The target is N-alpha-acetyltransferase 40 from an unclassified Peniophora: MDIPRTMQGSNASYALQVAKATELTDSDRESIYSLWEANMKDFYMQSTSQPFNPTEKREELFHPDSRFIVYRSGEDLSSTLAAYSMFRFDFEEDELVVYCYELQISKEHQRQGLGRSLMKTLLALKQKWSMKKVMLTVFKANQSAISFYQSIGFTLDLYAGSPDYEDEEDYILMAHEGEELK

The starting design is a 65-residue minibinder: MELLTEEEKKELVKTFKKAKKETGGKLSPKNEETLDLLKEQAKKLGKPYIRVMNAYIDFKIELEK

Folding the sequences together gives this model.
Amino acid sequence: MDIPRTMQGSNASYALQVAKATELTDSDRESIYSLWEANMKDFYMQSTSQPFNPTEKREELFHPDSRFIVYRSGEDLSSTLAAYSMFRFDFEEDELVVYCYELQISKEHQRQGLGRSLMKTLLALKQKWSMKKVMLTVFKANQSAISFYQSIGFTLDLYAGSPDYEDEEDYILMAHEGEELK
Amino acid sequence: MELLTEEEKKELVKTFKKAKKETGGKLSPKNEETLDLLKEQAKKLGKPYIRVMNAYIDFKIELEK
Repeated sequence: MDIPRTMQGSNASYALQVAKATELTDSDRESIYSLWEANMKDFYMQSTSQPFNPTEKREELFHPDSRFIVYRSGEDLSSTLAAYSMFRFDFEEDELVVYCYELQISKEHQRQGLGRSLMKTLLALKQKWSMKKVMLTVFKANQSAISFYQSIGFTLDLYAGSPDYEDEEDYILMAHEGEELK
Repeated sequence: MELLTEEEKKELVKTFKKAKKETGGKLSPKNEETLDLLKEQAKKLGKPYIRVMNAYIDFKIELEK
């Protein structure tokens, strides 16, 4: 893996860390879970398809298959979690995929390009490992996330059997098969 | 999904090292022989293909360090 990179935002610089779930410290795990809960709890509480369950979410986040791309703000001992993606290399419909399970940006660090940068890294991993697509599931209620994914070139994944926007399911599947973000 | 044991991981790493030597360093996910090797190892271990693929990816990442 390459030397960790930095990214410059409007108000801060960010250090990139790539890690398997098994390489995370307990402090890392708590920060990652807490950011997910802060951003996503209300969506899960309102969901008919996905119950809010902290124990199951921790098991999913920190499963041995889970891999993380993490941005931290600040330097050294006081760095704070700014954003992350959790993904897995997975097999869907007889194709190898990069499955993005989470894209979480702390509210204090939004609008700094972190989401785009995380998804660009996932796309680079898809290319590196000759995988078919980057794909994800997103709640229909999360219109901000859907708009973001569309803006960078993700589309409804009909091959994976995604529900249509008009169907009764409360989620859709989206994918990006290209080499570059839009 | 059933995980690999530590012994199975060690055996895969040995297999990947031998294959890397025998191919003159051409072990690559774009190489059909590499993909065939991964499928054969999954069959031999009785584990899902994606388990072996993830072990292969971890192996390649370690080589880059």

The site combines a hydrophobic surface, formed by target Phe89, Phe91 and Leu96 on strands and Trp129 on a helix, with the charged target residues Lys20, Asp65, Arg67, Asp90 and Lys128. The binder meets it mainly through helix 3. Each design is made from the running best and compared with it. All structures and changes in binding described here are computed predictions, not experimental observations.

## Design 1: D58E

The swap D58E in helix 3 is predicted to be very harmful. Binder Asp58 lies against target Lys20 and forms salt bridges with it and Arg67. Glutamate keeps these interactions, so the contacts do not explain the loss, although its extra methylene may fit less comfortably. The starting design remains the running best.

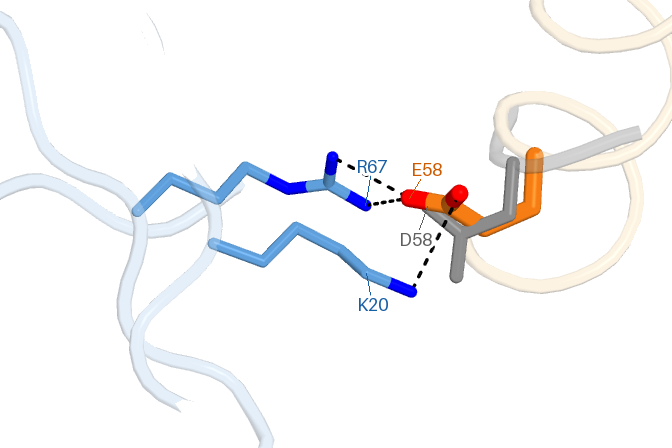
D58E beside target Lys20 and Arg67, with the old side chain in gray, the new in orange and target residues in blue. The close-ups each come from a single predicted structure, whose polar contacts are dashed; a bond that most other predictions lack is treated as absent in the text.

## Design 2: P29R, Y49A, M53F, E64I

Combining P29R in a loop with Y49A, M53F and E64I in helix 3 puts the design far behind in the prediction. Beforehand, binder Pro29, Tyr49 and Met53 touch target Trp129, Phe91 and Leu96 respectively, and binder Glu64 pairs with target Lys128. The altered binder cannot be placed reliably, and no single swap can be blamed. None is kept.

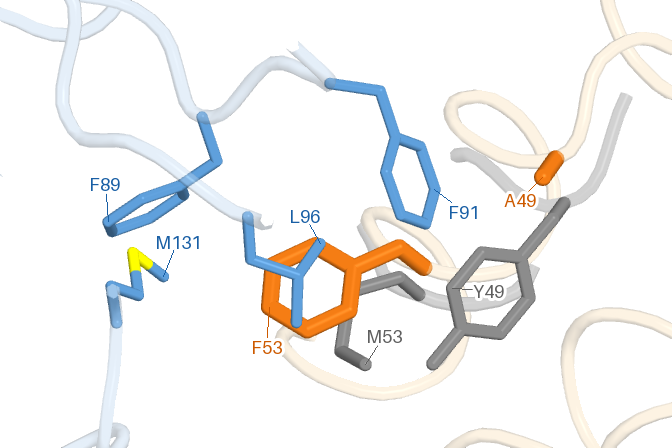
M53F and Y49A near target Phe89, Phe91, Leu96 and Met131.

## Design 3: K60M

K60M in helix 3 is predicted to be beneficial and enters the running best. Both side chains rest on target Trp129. Methionine is flexible like lysine but uncharged, so it may cover the indole ring at a lower cost in lost hydration.

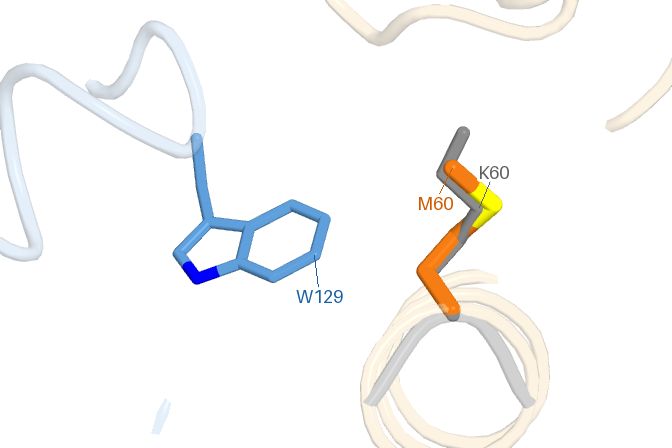
K60M beside target Trp129.

## Design 4: I50W, N54D

Together, I50W and N54D are predicted to be strongly deleterious, and both are dropped. Binder Ile50 spans target Phe89, Asp90 and Phe91, whereas the bulkier tryptophan reaches only Phe91. Binder Asn54 hydrogen-bonds to target Arg67 and the Phe89 backbone. Aspartate forms a salt bridge with Arg67, but loses the backbone bond and brings negative charge near target Asp65. Poorer packing, repulsion or both could be responsible.

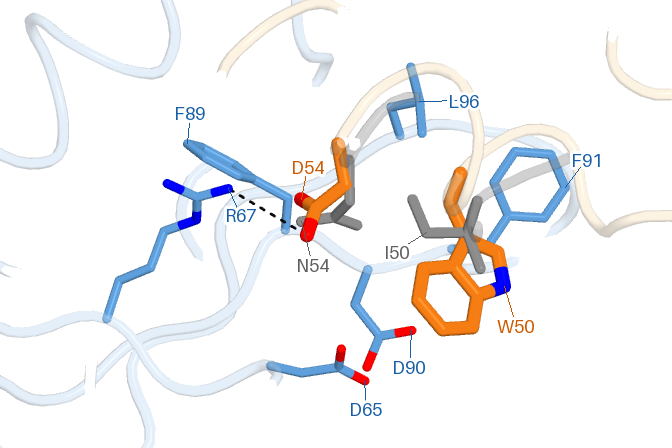
I50W and N54D among target Asp65, Arg67, Phe89, Asp90, Phe91 and Leu96.

## Design 5: K17E, K20L, Y49F, M60K

The set K17E, K20L, Y49F and M60K is predicted to be neutral and is not adopted. Binder positions 17 and 20, in helix 1, make no lasting contact before or after. Phenylalanine at 49 meets target Phe91 and Leu96 as tyrosine does, and lysine at 60 still lies on target Trp129. Since M60K undoes an earlier gain, the other swaps may compensate for it.

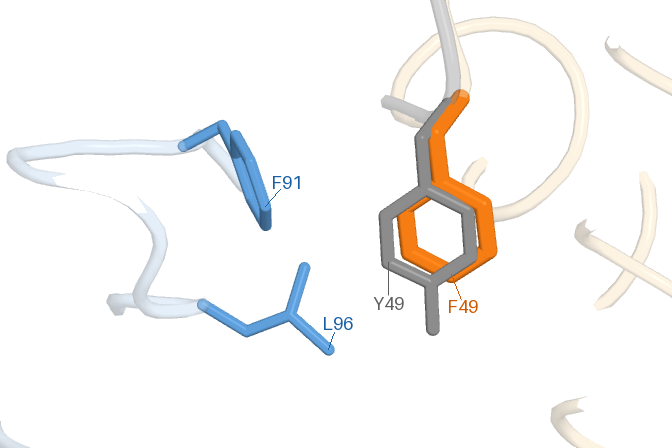
Y49F with target Phe91 and Leu96.

## Design 6: N54V

N54V comes out about level in the prediction, and the running best keeps Asn54. Valine cannot make the hydrogen bonds to target Arg67 and Phe89 and only grazes those residues, while binder Ile50 loses touch with target Phe91. The bonds may bring little net benefit, perhaps because they replace similar bonds to water.

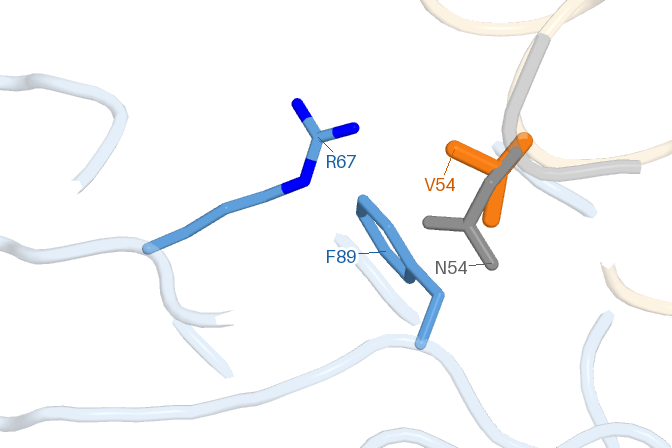
N54V next to target Arg67 and Phe89.

## Design 7: I57L

With I57L, the design falls far behind in the prediction and is discarded. Leucine still touches target Phe89 and Trp129, but binder Tyr49, Ile50 and Tyr56 lose their respective contacts with target Leu96, Phe89 and Trp129. Moving the side-chain branch outward by one carbon appears to change how helix 3 sits on the site.

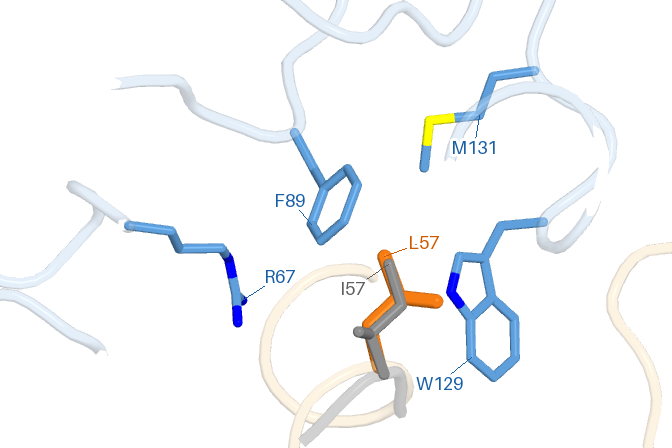
I57L among target Arg67, Phe89, Trp129 and Met131.

## Design 8: L27F, R51Q

The pair L27F and R51Q is predicted to be helpful, and both are carried forward. Binder loop position 27 has no persistent target contact with either side chain. In helix 3, Gln51 replaces arginine's salt bridge to target Asp65 with a hydrogen bond, and elsewhere binder Leu3 gains contact with target Pro64. A shorter, neutral partner may suit Asp65, or Phe27 may steady the binder's loop; the two effects cannot be separated.

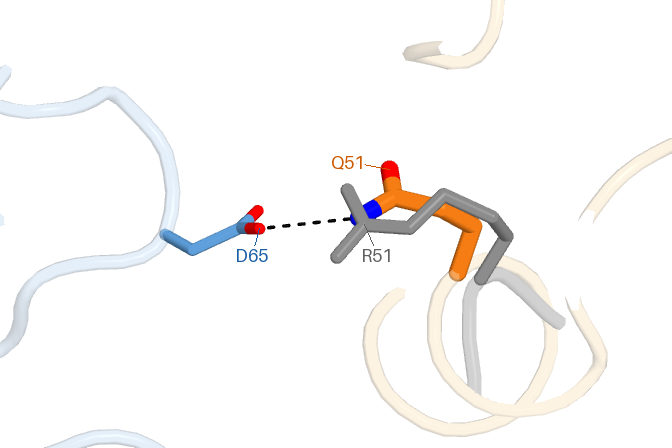
R51Q beside target Asp65.

## Design 9: K20Y, K26N, E32K, M53Y

The design carrying K20Y, K26N, E32K and M53Y comes out ahead in the prediction and becomes the running best. The first three swaps, in helix 1, a loop and helix 2, involve no lasting target contact. Binder Tyr53 keeps methionine's contact with target Leu96, extends to Met131 and hydrogen-bonds to the Trp129 backbone. Binder Pro29 also gains contact with target Ser130. A ring tipped with a hydroxyl plausibly suits this mix of nonpolar side chains and accessible backbone, though M53Y is not tested alone.

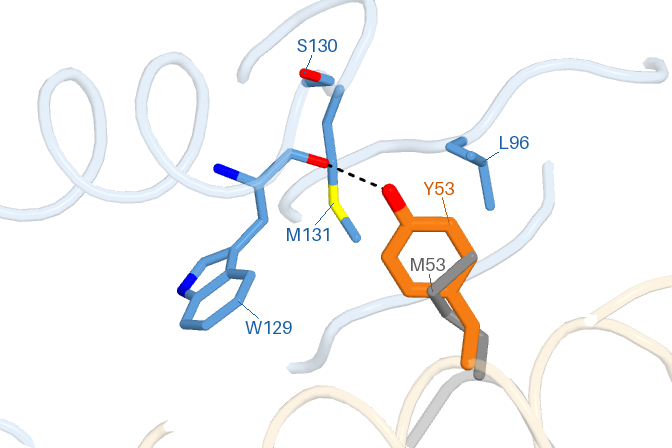
M53Y with target Leu96, Trp129, Ser130 and Met131.

## Design 10: A19V, F27L, Y49F, Y53K

A19V, F27L, Y49F and Y53K are jointly predicted to be harmful and are not kept. Binder positions 19 and 27 stay out of the interface. Binder Lys53 retains tyrosine's contacts, but Phe49 holds only target Leu96, losing Phe91. Binder Pro29 trades packing on target Ser130 for a backbone hydrogen bond, and binder Lys30 and Ile61 newly reach target Gln127 and Met1 respectively. Reduced aromatic packing may outweigh these additions, but the contacts single out no cause.

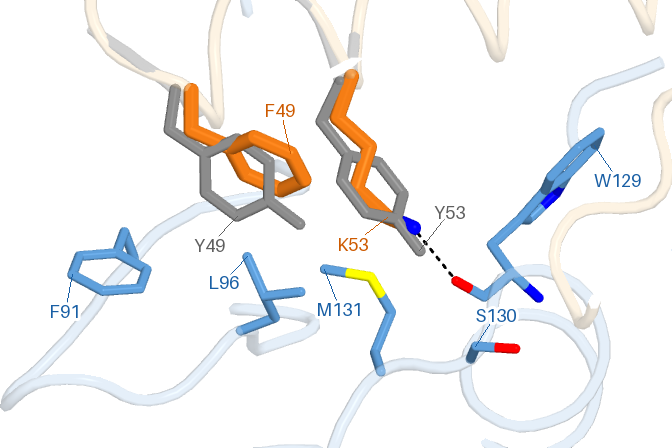
Y53K and Y49F near target Phe91, Leu96, Trp129, Ser130 and Met131.

## Design 11: E7K, N31D

E7K in helix 1 and N31D in a loop are predicted to be harmless, leaving the running best unchanged. Neither position engages the target steadily before or after, which probably explains why the altered charges matter little.

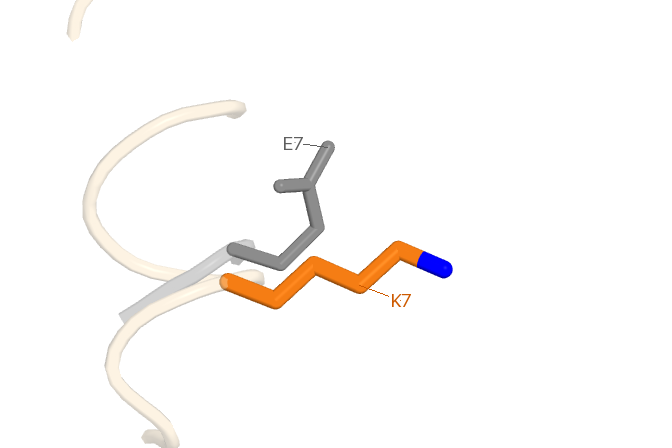
E7K, with no target residue close enough to be drawn.

## Design 12: Y49L

On its own, Y49L is predicted to be highly deleterious. Binder Tyr49 lies against target Phe91 and Leu96, while leucine maintains no target contact. Hydrophobicity alone therefore seems insufficient, and the position probably needs the reach and flat face of a ring. Tyr49 stays.

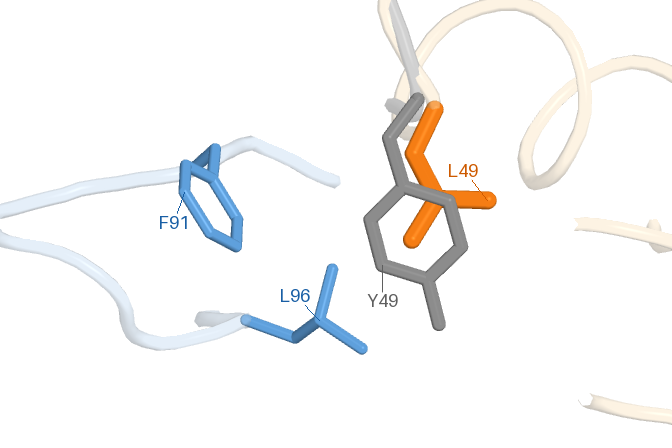
Y49L beside target Phe91 and Leu96.

## Design 13: I50V, Y53R

Pairing I50V with Y53R leaves the design behind in the prediction, so neither is retained. The shorter valine keeps target Asp90 and Phe91 but misses Phe89. Arginine preserves the hydrogen bond to the target Trp129 backbone without covering Leu96 or Met131. Binder Pro29 also parts from target Ser130, and binder Tyr49 from target Phe91. The loss plausibly reflects thinner packing, to which either swap could contribute.

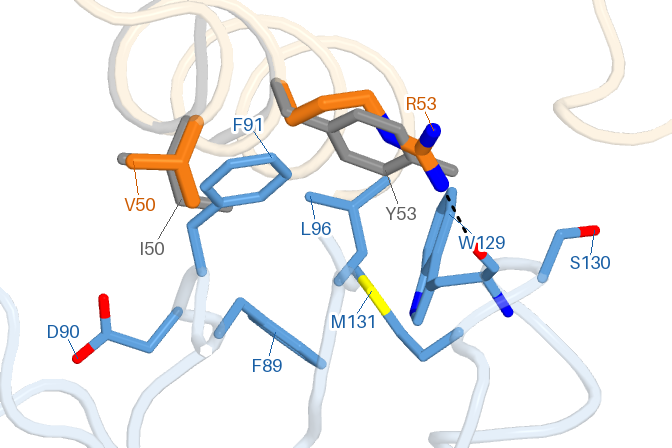
I50V and Y53R with target Phe89, Asp90, Phe91, Leu96, Trp129, Ser130 and Met131.

## Design 14: E64K

The charge reversal E64K is predicted to be neutral and is not taken up. Binder Glu64 forms a salt bridge with target Lys128, whereas lysine finds no stable partner. At the end of helix 3, this bridge may be too mobile or solvated to contribute much.

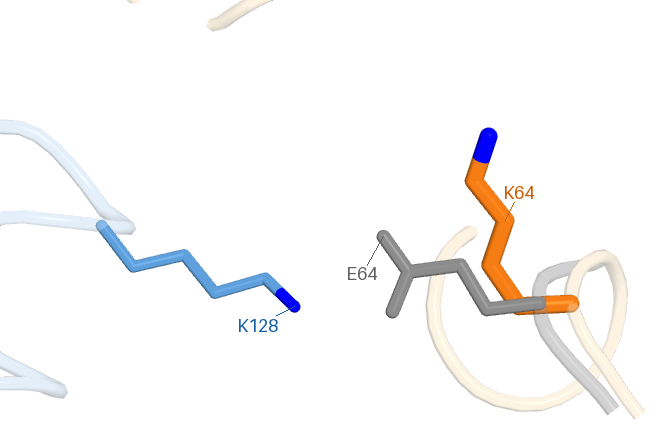
E64K near target Lys128.

## Design 15: Y56V, D58Q

Y56V with D58Q is predicted to be severely harmful, and the running best stands. Binder Tyr56 originally leans on target Trp129, and binder Asp58 pairs with target Lys20 and Arg67. The swaps remove a ring and a negative charge, and no dependable binding arrangement emerges. Either loss could matter.

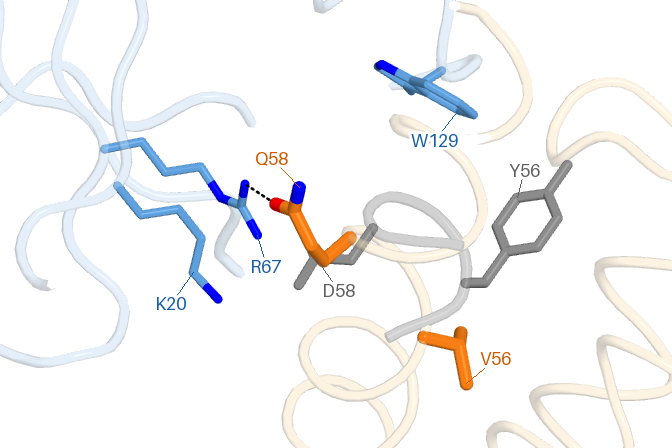
D58Q and Y56V with target Lys20, Arg67 and Trp129.

## Design 16: L3F, Q51E, Y56F, E64Y

The combination L3F, Q51E, Y56F and E64Y comes out behind in the prediction and is set aside. In the binder's opening loop, Leu3 only brushes target Asp65, while phenylalanine rests on target His63. Binder Glu51 puts a like charge near target Asp65 in place of a hydrogen bond. Binder Phe56 keeps target Trp129, and binder Tyr64 gives up the bridge to target Lys128. Binder Pro29 and Tyr49 again lose target Ser130 and Phe91. Repulsion at position 51 is a plausible cause, but it is not isolated.

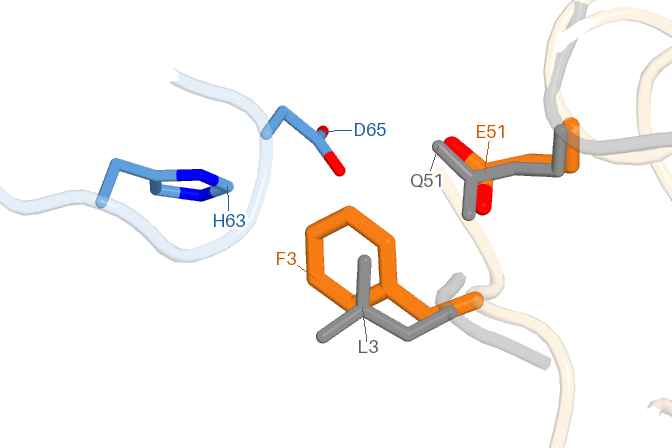
L3F and Q51E beside target His63 and Asp65.

## Design 17: L3F, I57A

L3F and I57A together are predicted to be strongly deleterious, and neither is kept. Binder Phe3 again meets target His63. Alanine at 57 still touches target Phe89 and Trp129, but offers much less surface than isoleucine. Binder Tyr53 settles against target Trp129, while binder Pro29 and Gln51 lose their links to target Ser130 and Asp65. As with I57L, the helix may be seated differently, although L3F could contribute.

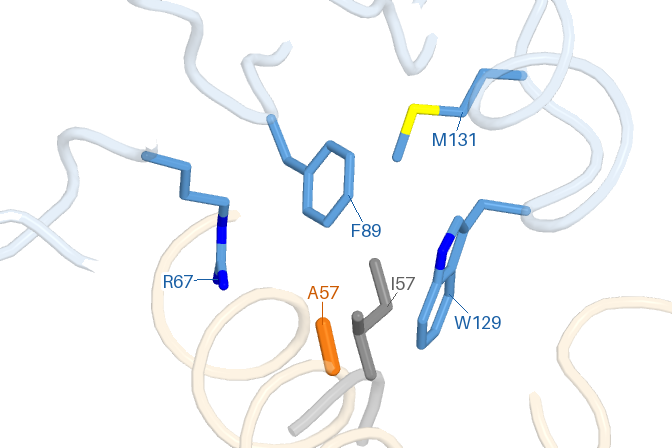
I57A among target Arg67, Phe89, Trp129 and Met131.

## The resulting binder and the target's preferences

Design 9 is the best overall and comes out far ahead of the start in the prediction, with a confidently modelled interface. It carries K20Y, K26N, L27F, E32K, R51Q, M53Y and K60M.

Its sequence is: MELLTEEEKKELVKTFKKAYKETGGNFSPKNKETLDLLKEQAKKLGKPYIQVYNAYIDFMIELEK

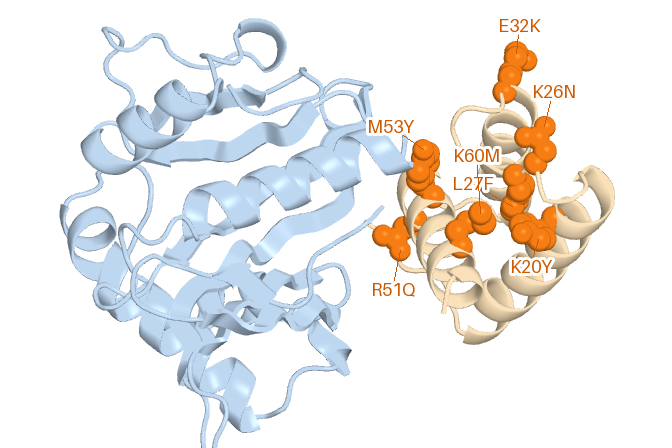
The whole final complex, with the target in pale blue, the binder in pale orange and side chains that differ from the start as orange spheres.

The predictions favor a helix 3 shaped closely to the target's hydrophobic surface. Single swaps support an aromatic ring at binder position 49 against target Phe91 and Leu96, isoleucine at 57 against target Phe89 and Trp129, and methionine at 60 on Trp129. Combined swaps suggest, less firmly, isoleucine at 50 along target residues 89 to 91, tyrosine at 53 reaching target Leu96, Met131 and the Trp129 backbone, and a ring at 56 beside Trp129.

Among the binder's polar positions, the predictions favor aspartate at 58 facing target Lys20 and Arg67, and possibly neutral glutamine at 51 facing target Asp65. Positions 54 and 64 tolerate losing their polar contacts. Negative charge near target Asp65 appears best avoided, as does shrinking the side chains on the hydrophobic face. Even conservative swaps, leucine for binder Ile57 or glutamate for binder Asp58, are predicted to be very costly.